# Designing a minibinder against a bacterial Sce7726 family protein

Target, a Sce7726 family protein: MKDIDIRQILLSDLDQKYRSDPDTVIIEELGLCQGISRVDIAVVNGSIHGFEIKSDQDTLKRLPGQVEIYSRSLDEVTLVVGSKHLKEAMNLVPKWWGIITAKETEETTNLSMRRKRKPNPSPDPFAIVQLLWREEVFQALEERGLHSGLASKPRTVLWNKLAECLSFEELGILVRFTLKSRGNWRSDFQQV

Starting binder: MSEEIEALLRRLSPGNRVFFLAAAAPYRGNSGEFDIDDPRLRENFADDEEYRIFREAFKLVQQ

Backbone model:
Amino acid sequence: MKDIDIRQILLSDLDQKYRSDPDTVIIEELGLCQGISRVDIAVVNGSIHGFEIKSDQDTLKRLPGQVEIYSRSLDEVTLVVGSKHLKEAMNLVPKWWGIITAKETEETTNLSMRRKRKPNPSPDPFAIVQLLWREEVFQALEERGLHSGLASKPRTVLWNKLAECLSFEELGILVRFTLKSRGNWRSDFQQV
Amino acid sequence: MSEEIEALLRRLSPGNRVFFLAAAAPYRGNSGEFDIDDPRLRENFADDEEYRIFREAFKLVQQ
């Protein structure tokens, strides 16, 4: 069974779970840290819940780096992992990460919960803010009257300013609202 | 992470510390998503000093 089958099953399950919830947006390949990291699937509503897929055919070489970034940037994370990698992967991810086991059969893949996720204990506002594009950050600063002298400044200056000026709750609301708004009228691609 | 690298990272802005962690993550550079030699990289930093510190830390972590 191909790695893409786990993704399609997961997306189908998430679509069914949230189809009656107009406040939920499901995003594939959500960019983190200016787009140099990406999570396979993000469910955005009152939380940002990332899903990372590691099939039996994948290696776990990138997982430690993904743990470091996802654990700063996201409100909840669930690893969807093939049975071959389960034991090793459980040792590599924090205990607050959820775990779904993907058990492949000849005809299908079954997903079963191994561990329920918990809220992120230590999110980082300076990571969360880097989910936004530069123009989105500048617009947010402009709407708040905080943009003076910043129009020509590097992206990091804008991100730091926004993360410093907003409370964690305000920043989370802004980021989730912005992400939900992207999918309504354009092909989404996170900048490199 | 060595004490030398940690000392350099403390001199970066908070956002650029996070960006460094993403750029230097194990196997991240091998994925092709980040290129230390991208001429546009300088644009992420407030000044030449922060850029120099970032590059110095990146060089050390690649040893």

Every structure and binding outcome here was predicted by computer, and none was measured.

## 1. R28K

The binder's Arg28, in helix 2, only grazed the target's Gly65. With lysine there, computed binding went down. Lys28 brushed the target's Lys61 instead, but such faint contacts do not explain the loss. The starting design remained the template.

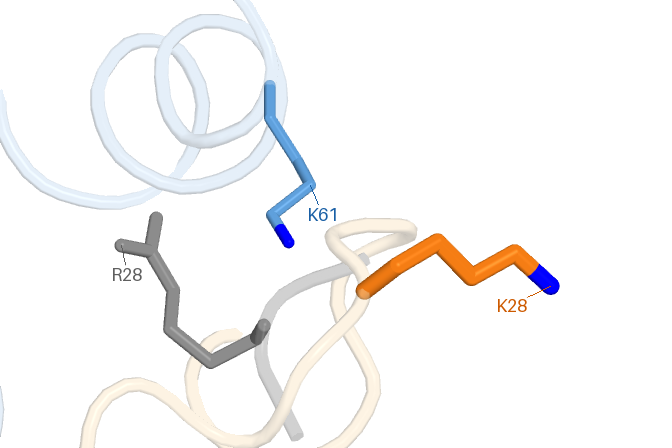
R28K near the target's Lys61, with the old binder laid onto the new pose (old side chain gray, new orange, target residues blue). Throughout, dashed lines are the polar contacts of just the one model drawn; the text counts only contacts that most of the models share.

## 2. F45R

The binder's loop residue Phe45 lay lightly against the target's Pro154. The mutant underperformed badly in silico and was dropped. Arg45 skimmed the target's Pro154 and Thr156, while the pose shifted, separating binder Asn16 from target Thr156 and binder Leu21 from target Glu68. The phenylalanine may have supported the binder's own fold.

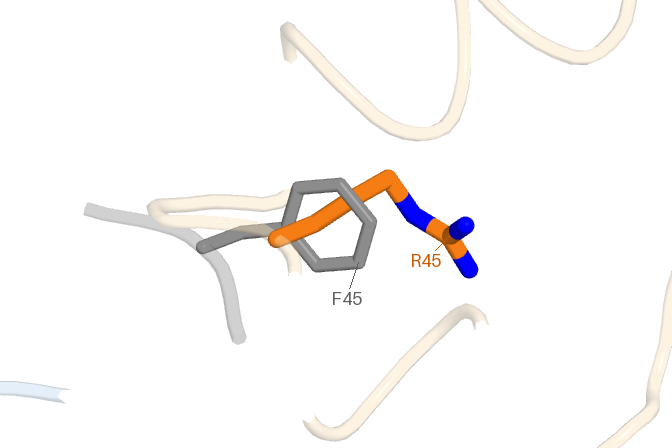
F45R, with no target residue close enough to draw.

## 3. P14H, L21K, R28A

In binder helix 2, Pro14 rested on the target's Phe126, Leu21 lay against its Glu68 and Arg72, and Arg28 grazed its Gly65. Computed binding fell sharply, and the template was kept. The mutant could not be placed reliably on the target. Making two nonpolar contact residues polar is a plausible cause, though no change was isolated.

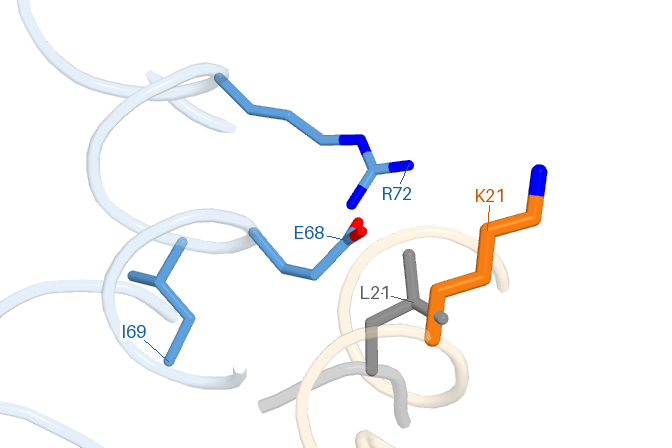
L21K with the target's Glu68, Ile69 and Arg72.

## 4. G15V, Y27W, G29S

The backbone of binder Gly15 hydrogen-bonded to the target's Gln130 and Asn160, while Tyr27 and Gly29, further along helix 2, had no lasting contact. This mutant outperformed the template in silico and replaced it.

Val15 kept those bonds and nestled among the target's Phe126, Gln130, Thr156, Trp159 and Asn160. Trp27 met the target's Lys61 and Arg62, while Ser29 stayed free. Filling a partly aromatic pocket with valine probably helped, but the three changes share the credit.

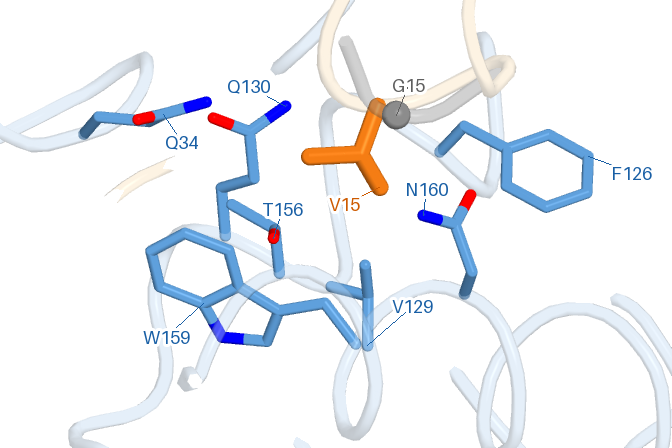
G15V among the target's Phe126, Gln130, Thr156, Trp159 and Asn160.

## 5. F19H, R28G, E33D

In the new template, Phe19 covered the target's Cys33, Gln34 and Ile36, Arg28 hydrogen-bonded to the backbone of target Ile36, and loop residue Glu33 formed a salt bridge with target Arg62. Computed binding went down, so none of the changes was kept. His19 no longer reached Cys33, Gly28 lost the hydrogen bond, and the shorter Asp33 lost the salt bridge. Any of these could have contributed.

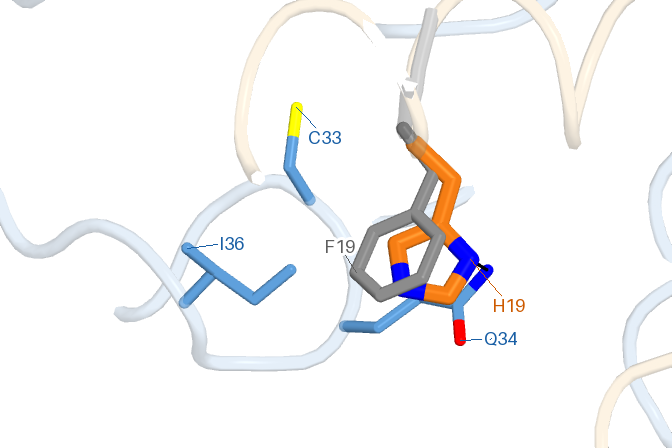
F19H with the target's Cys33, Gln34 and Ile36.

## 6. L9A

Leu9, in binder helix 1, had no stable contact with the target. The mutant performed about the same in silico and was not adopted. Ala9 also stayed clear. Binder Arg28 lost its bond to the target's Ile36 backbone, suggesting that this bond mattered little.

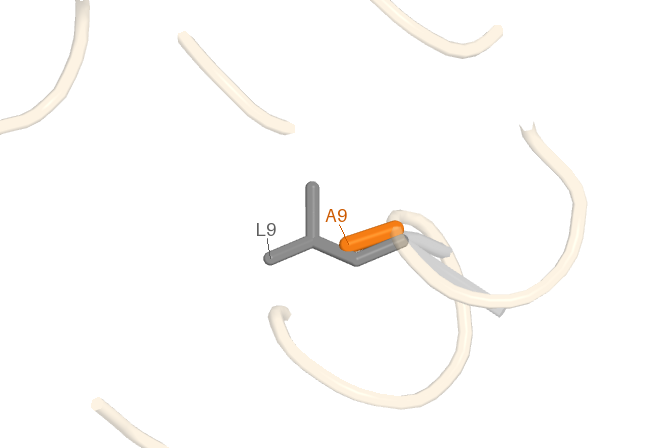
L9A, with no target residue near enough to show.

## 7. A22G

The binder's Ala22, midway along helix 2, sat against the target's Ile69. Computed binding hardly moved, and the template stayed. Gly22 only brushed the target's Cys33, Ile36 and Ile69, so the methyl group seemed dispensable.

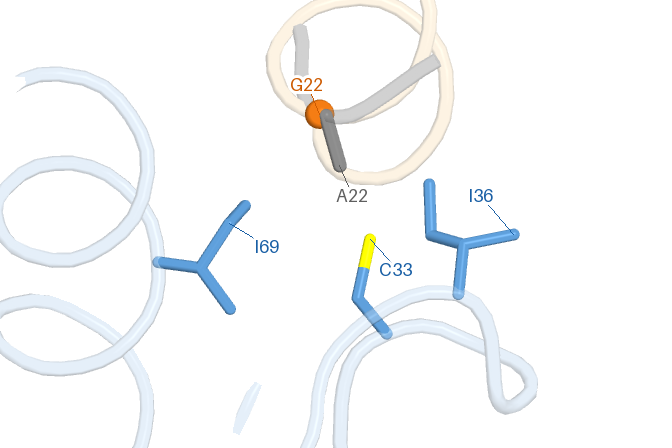
A22G beside the target's Cys33, Ile36 and Ile69.

## 8. P26V

Pro26, in binder helix 2, made no persistent target contact. With valine, computed binding went up, and this mutant became the template.

Val26 leaned on the target's Ile36. Binder Ala22, Ala25 and Asn30 gained contacts with target Cys33, Glu68 and Lys61 respectively, while Trp27 lost its hold on the target. The gain belongs to this single change, perhaps through added hydrophobic contact or because removing proline let the helix settle differently.

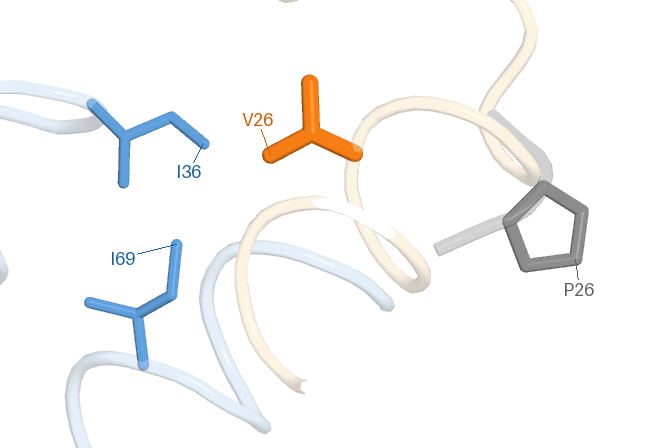
P26V near the target's Ile36 and Ile69, with the old binder laid onto the new pose.

## 9. V15E, S29Y, E33A

Binder Val15 filled the pocket by the target's Phe126 and Trp159, Ser29 grazed the target's Lys61, Arg62 and Gly65, and Glu33 paired with that Arg62. The mutant underperformed in silico and was discarded.

Glu15 hydrogen-bonded to the target's Asn160 but no longer lay against Thr156. Tyr29 rested on the target's Pro64 and Gly65, and Ala33 let go of Arg62. Placing a charge in a partly aromatic pocket may have cost more than the new contacts returned.

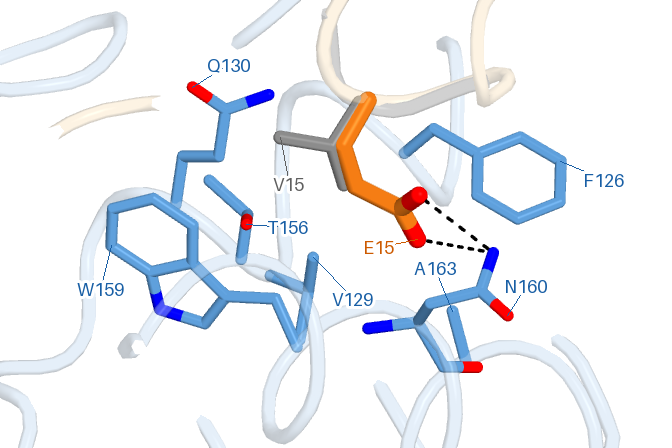
V15E among the target's Phe126, Gln130, Trp159 and Asn160.

## 10. S29E, E33I, A46Q

Binder Ser29 and Glu33 flanked the target's Arg62, and loop residue Ala46 skimmed the target's Pro154, Thr156 and Val157. Computed binding was essentially unchanged, so the template stood.

Ile33 touched Arg62 without a salt bridge, Glu29 met Arg62 and hydrogen-bonded to the target's Gly65 backbone, and Gln46 remained peripheral. The salt bridge appeared replaceable when other contacts covered the arginine.

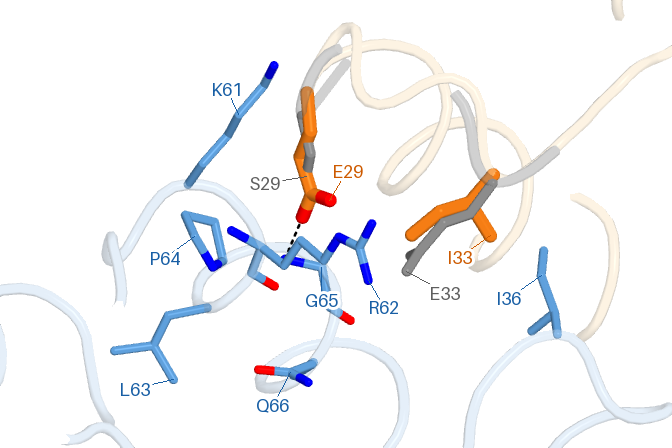
S29E and E33I around the target's Lys61, Arg62 and Gly65.

## 11. V18R, L21V, F34Y

In binder helix 2, Val18 rested on the target's Phe126 and Ala127, and Leu21 grazed its Arg72. Loop residue Phe34 touched the target's Ile36. The mutant underperformed by a wide margin in silico and was rejected. No dependable binding position emerged. A long, charged arginine on a nonpolar patch is a likely culprit, though the other changes cannot be cleared.

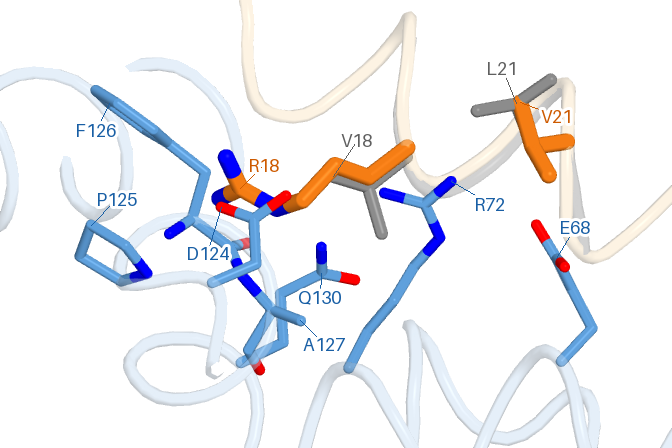
V18R and L21V, laid onto the earlier design's pose, near the target's Arg72, Phe126 and Ala127.

## 12. V18T, F19W, E43D

Binder Val18 sat on the target's Phe126 and Ala127, Phe19 on its Gln34 and Ile36, and Glu43, in helix 3, just reached its Pro154. Computed binding declined, leaving the template in place.

Thr18 kept valine's contacts and hydrogen-bonded to the target's Asp124. Trp19 bonded to the target's Cys33 backbone but left Ile36, while Asp43 stayed marginal. Binder Asn16 also lost its bond to target Gln34. The new hydrogen bonds apparently did not offset the disturbed fit.

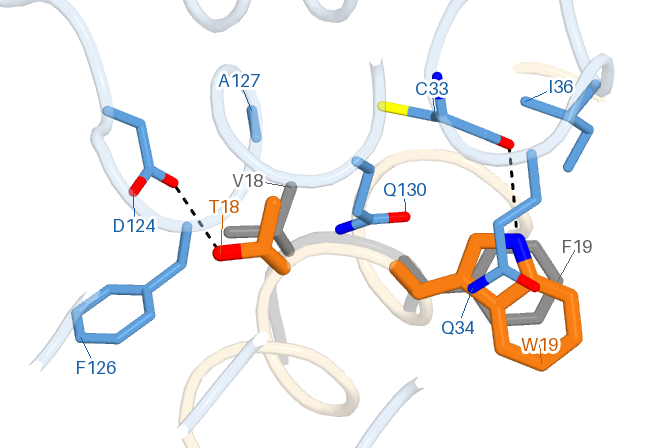
V18T and F19W with the target's Cys33, Gln34, Ile36, Asp124, Phe126 and Ala127.

## 13. A22G, S31N, E33D

Binder Ala22 contacted the target's Cys33 and Ile69, loop residue Ser31 brushed its Lys61 and Arg62, and Glu33 paired with Arg62. Together, these changes outperformed the template in silico and were carried forward.

Gly22 made only light contacts and Asn31 had no steady partner. Asp33 held the salt bridge, unlike in mutant 5. Binder Ser29 gained a hydrogen bond to the target's Gly65 backbone, while Val26 left target Ile36. A22G alone had been neutral in an earlier template, and the contacts do not clearly explain this gain.

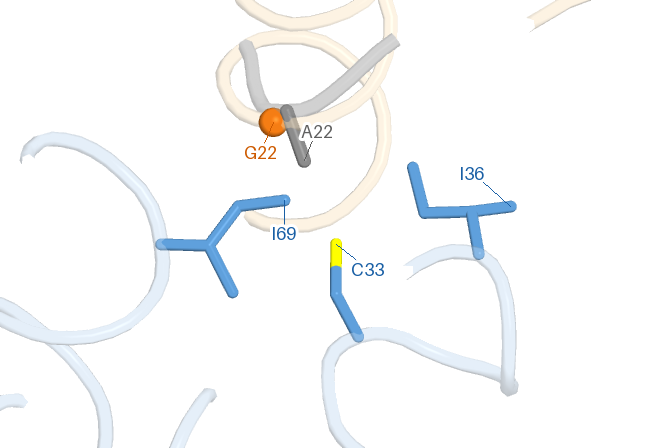
A22G with the target's Cys33, Ile36 and Ile69.

## 14. A23E, D33N, N44R

Ala23, in binder helix 2, grazed the target's Ile36, and Asp33 paired with its Arg62. Asn44, in helix 3, hydrogen-bonded to the target's Gln34 and Thr156. Computed binding dropped steeply, and the template was retained.

Glu23 pressed a charge against hydrophobic Ile36, and neutral Asn33 lost Arg62. Arg44 kept its hydrogen bonds but came close to the target's similarly charged Arg155. All three looked electrostatically unfavorable, though their effects cannot be separated.

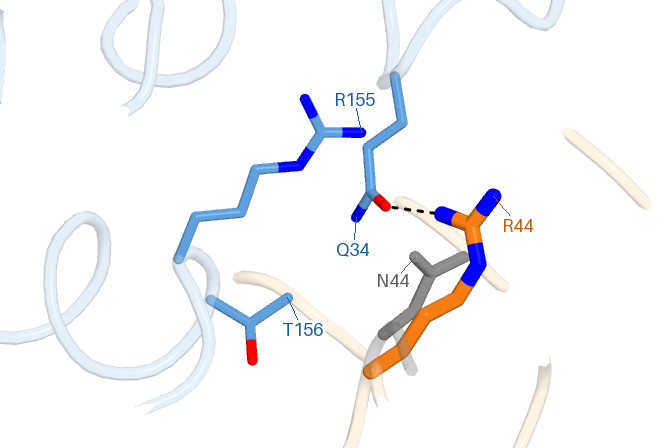
N44R with the target's Gln34, Arg155 and Thr156.

## 15. L9A

Binder Leu9 still made no regular contact with the target. Computed binding again held level, and the change was not kept. Ala9 likewise stayed off the interface, which probably explains the indifference.

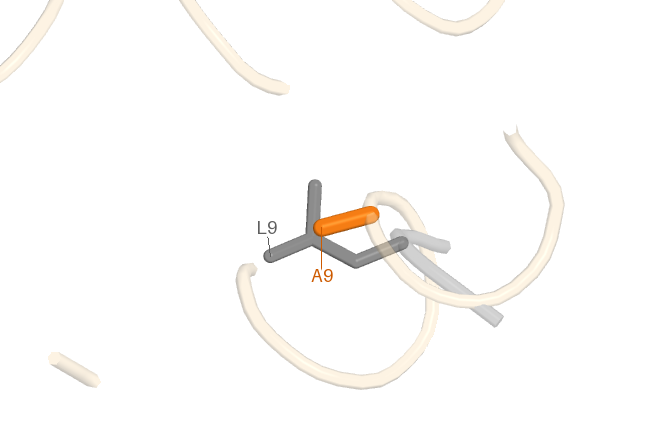
L9A, with no target residue within drawing range.

## 16. F19M, L21I, A23L

Along binder helix 2, Phe19 covered the target's Cys33, Gln34 and Ile36, Leu21 lay against its Arg72, and Ala23 grazed Ile36. The mutant heavily underperformed the template in silico and was set aside.

Met19 touched only Gln34, Ile21 kept Arg72, and Leu23 moved against Ile36. Binder Phe34 lost Ile36, and Asp33 lost its salt bridge to target Arg62. Removing the aromatic ring, crowding Ile36, or both may have unseated that loop.

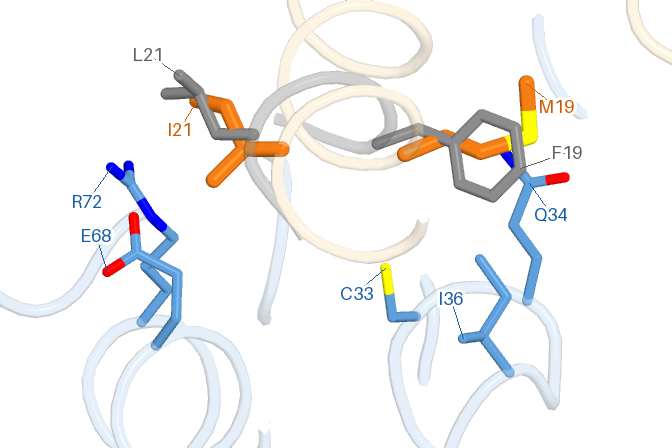
F19M and L21I with the target's Cys33, Gln34, Ile36, Glu68 and Arg72.

## What this target favors

The best design was mutant 13, which far outperformed the starting binder in silico and had a confidently predicted interface. It carried G15V, A22G, P26V, Y27W, G29S, S31N and E33D.

Final binder: MSEEIEALLRRLSPVNRVFFLGAAAVWRSNNGDFDIDDPRLRENFADDEEYRIFREAFKLVQQ

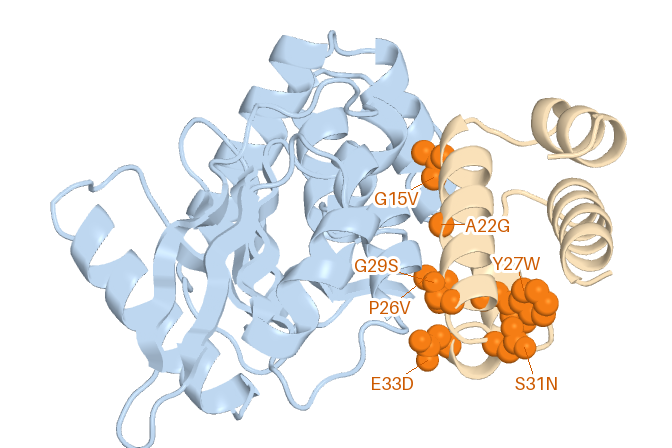
The final complex, with the target pale blue, the binder pale orange and side chains that differ from the start as orange spheres.

The predictions favor an interface carried by binder helix 2, although most positions were only changed in combination. Compact nonpolar residues suit the target's Phe126 region: Pro14, Val18, and Val15 in the pocket beside Trp159. Phenylalanine at 19 suits the target's Cys33, Gln34 and Ile36, with Leu21 against its Arg72, small residues at 22 and 23, and valine rather than proline at 26.

Beyond the helix, the predictions favor Asp33 or another contact with the target's Arg62, Phe34 against its Ile36, neutral Asn44 bonding to its Gln34 and Thr156, and keeping Phe45. They argue against charges at binder positions 15, 18, 21 and 23, against arginine at 44 or 45 near the target's Arg155, and against trading nonpolar fit for extra hydrogen bonds.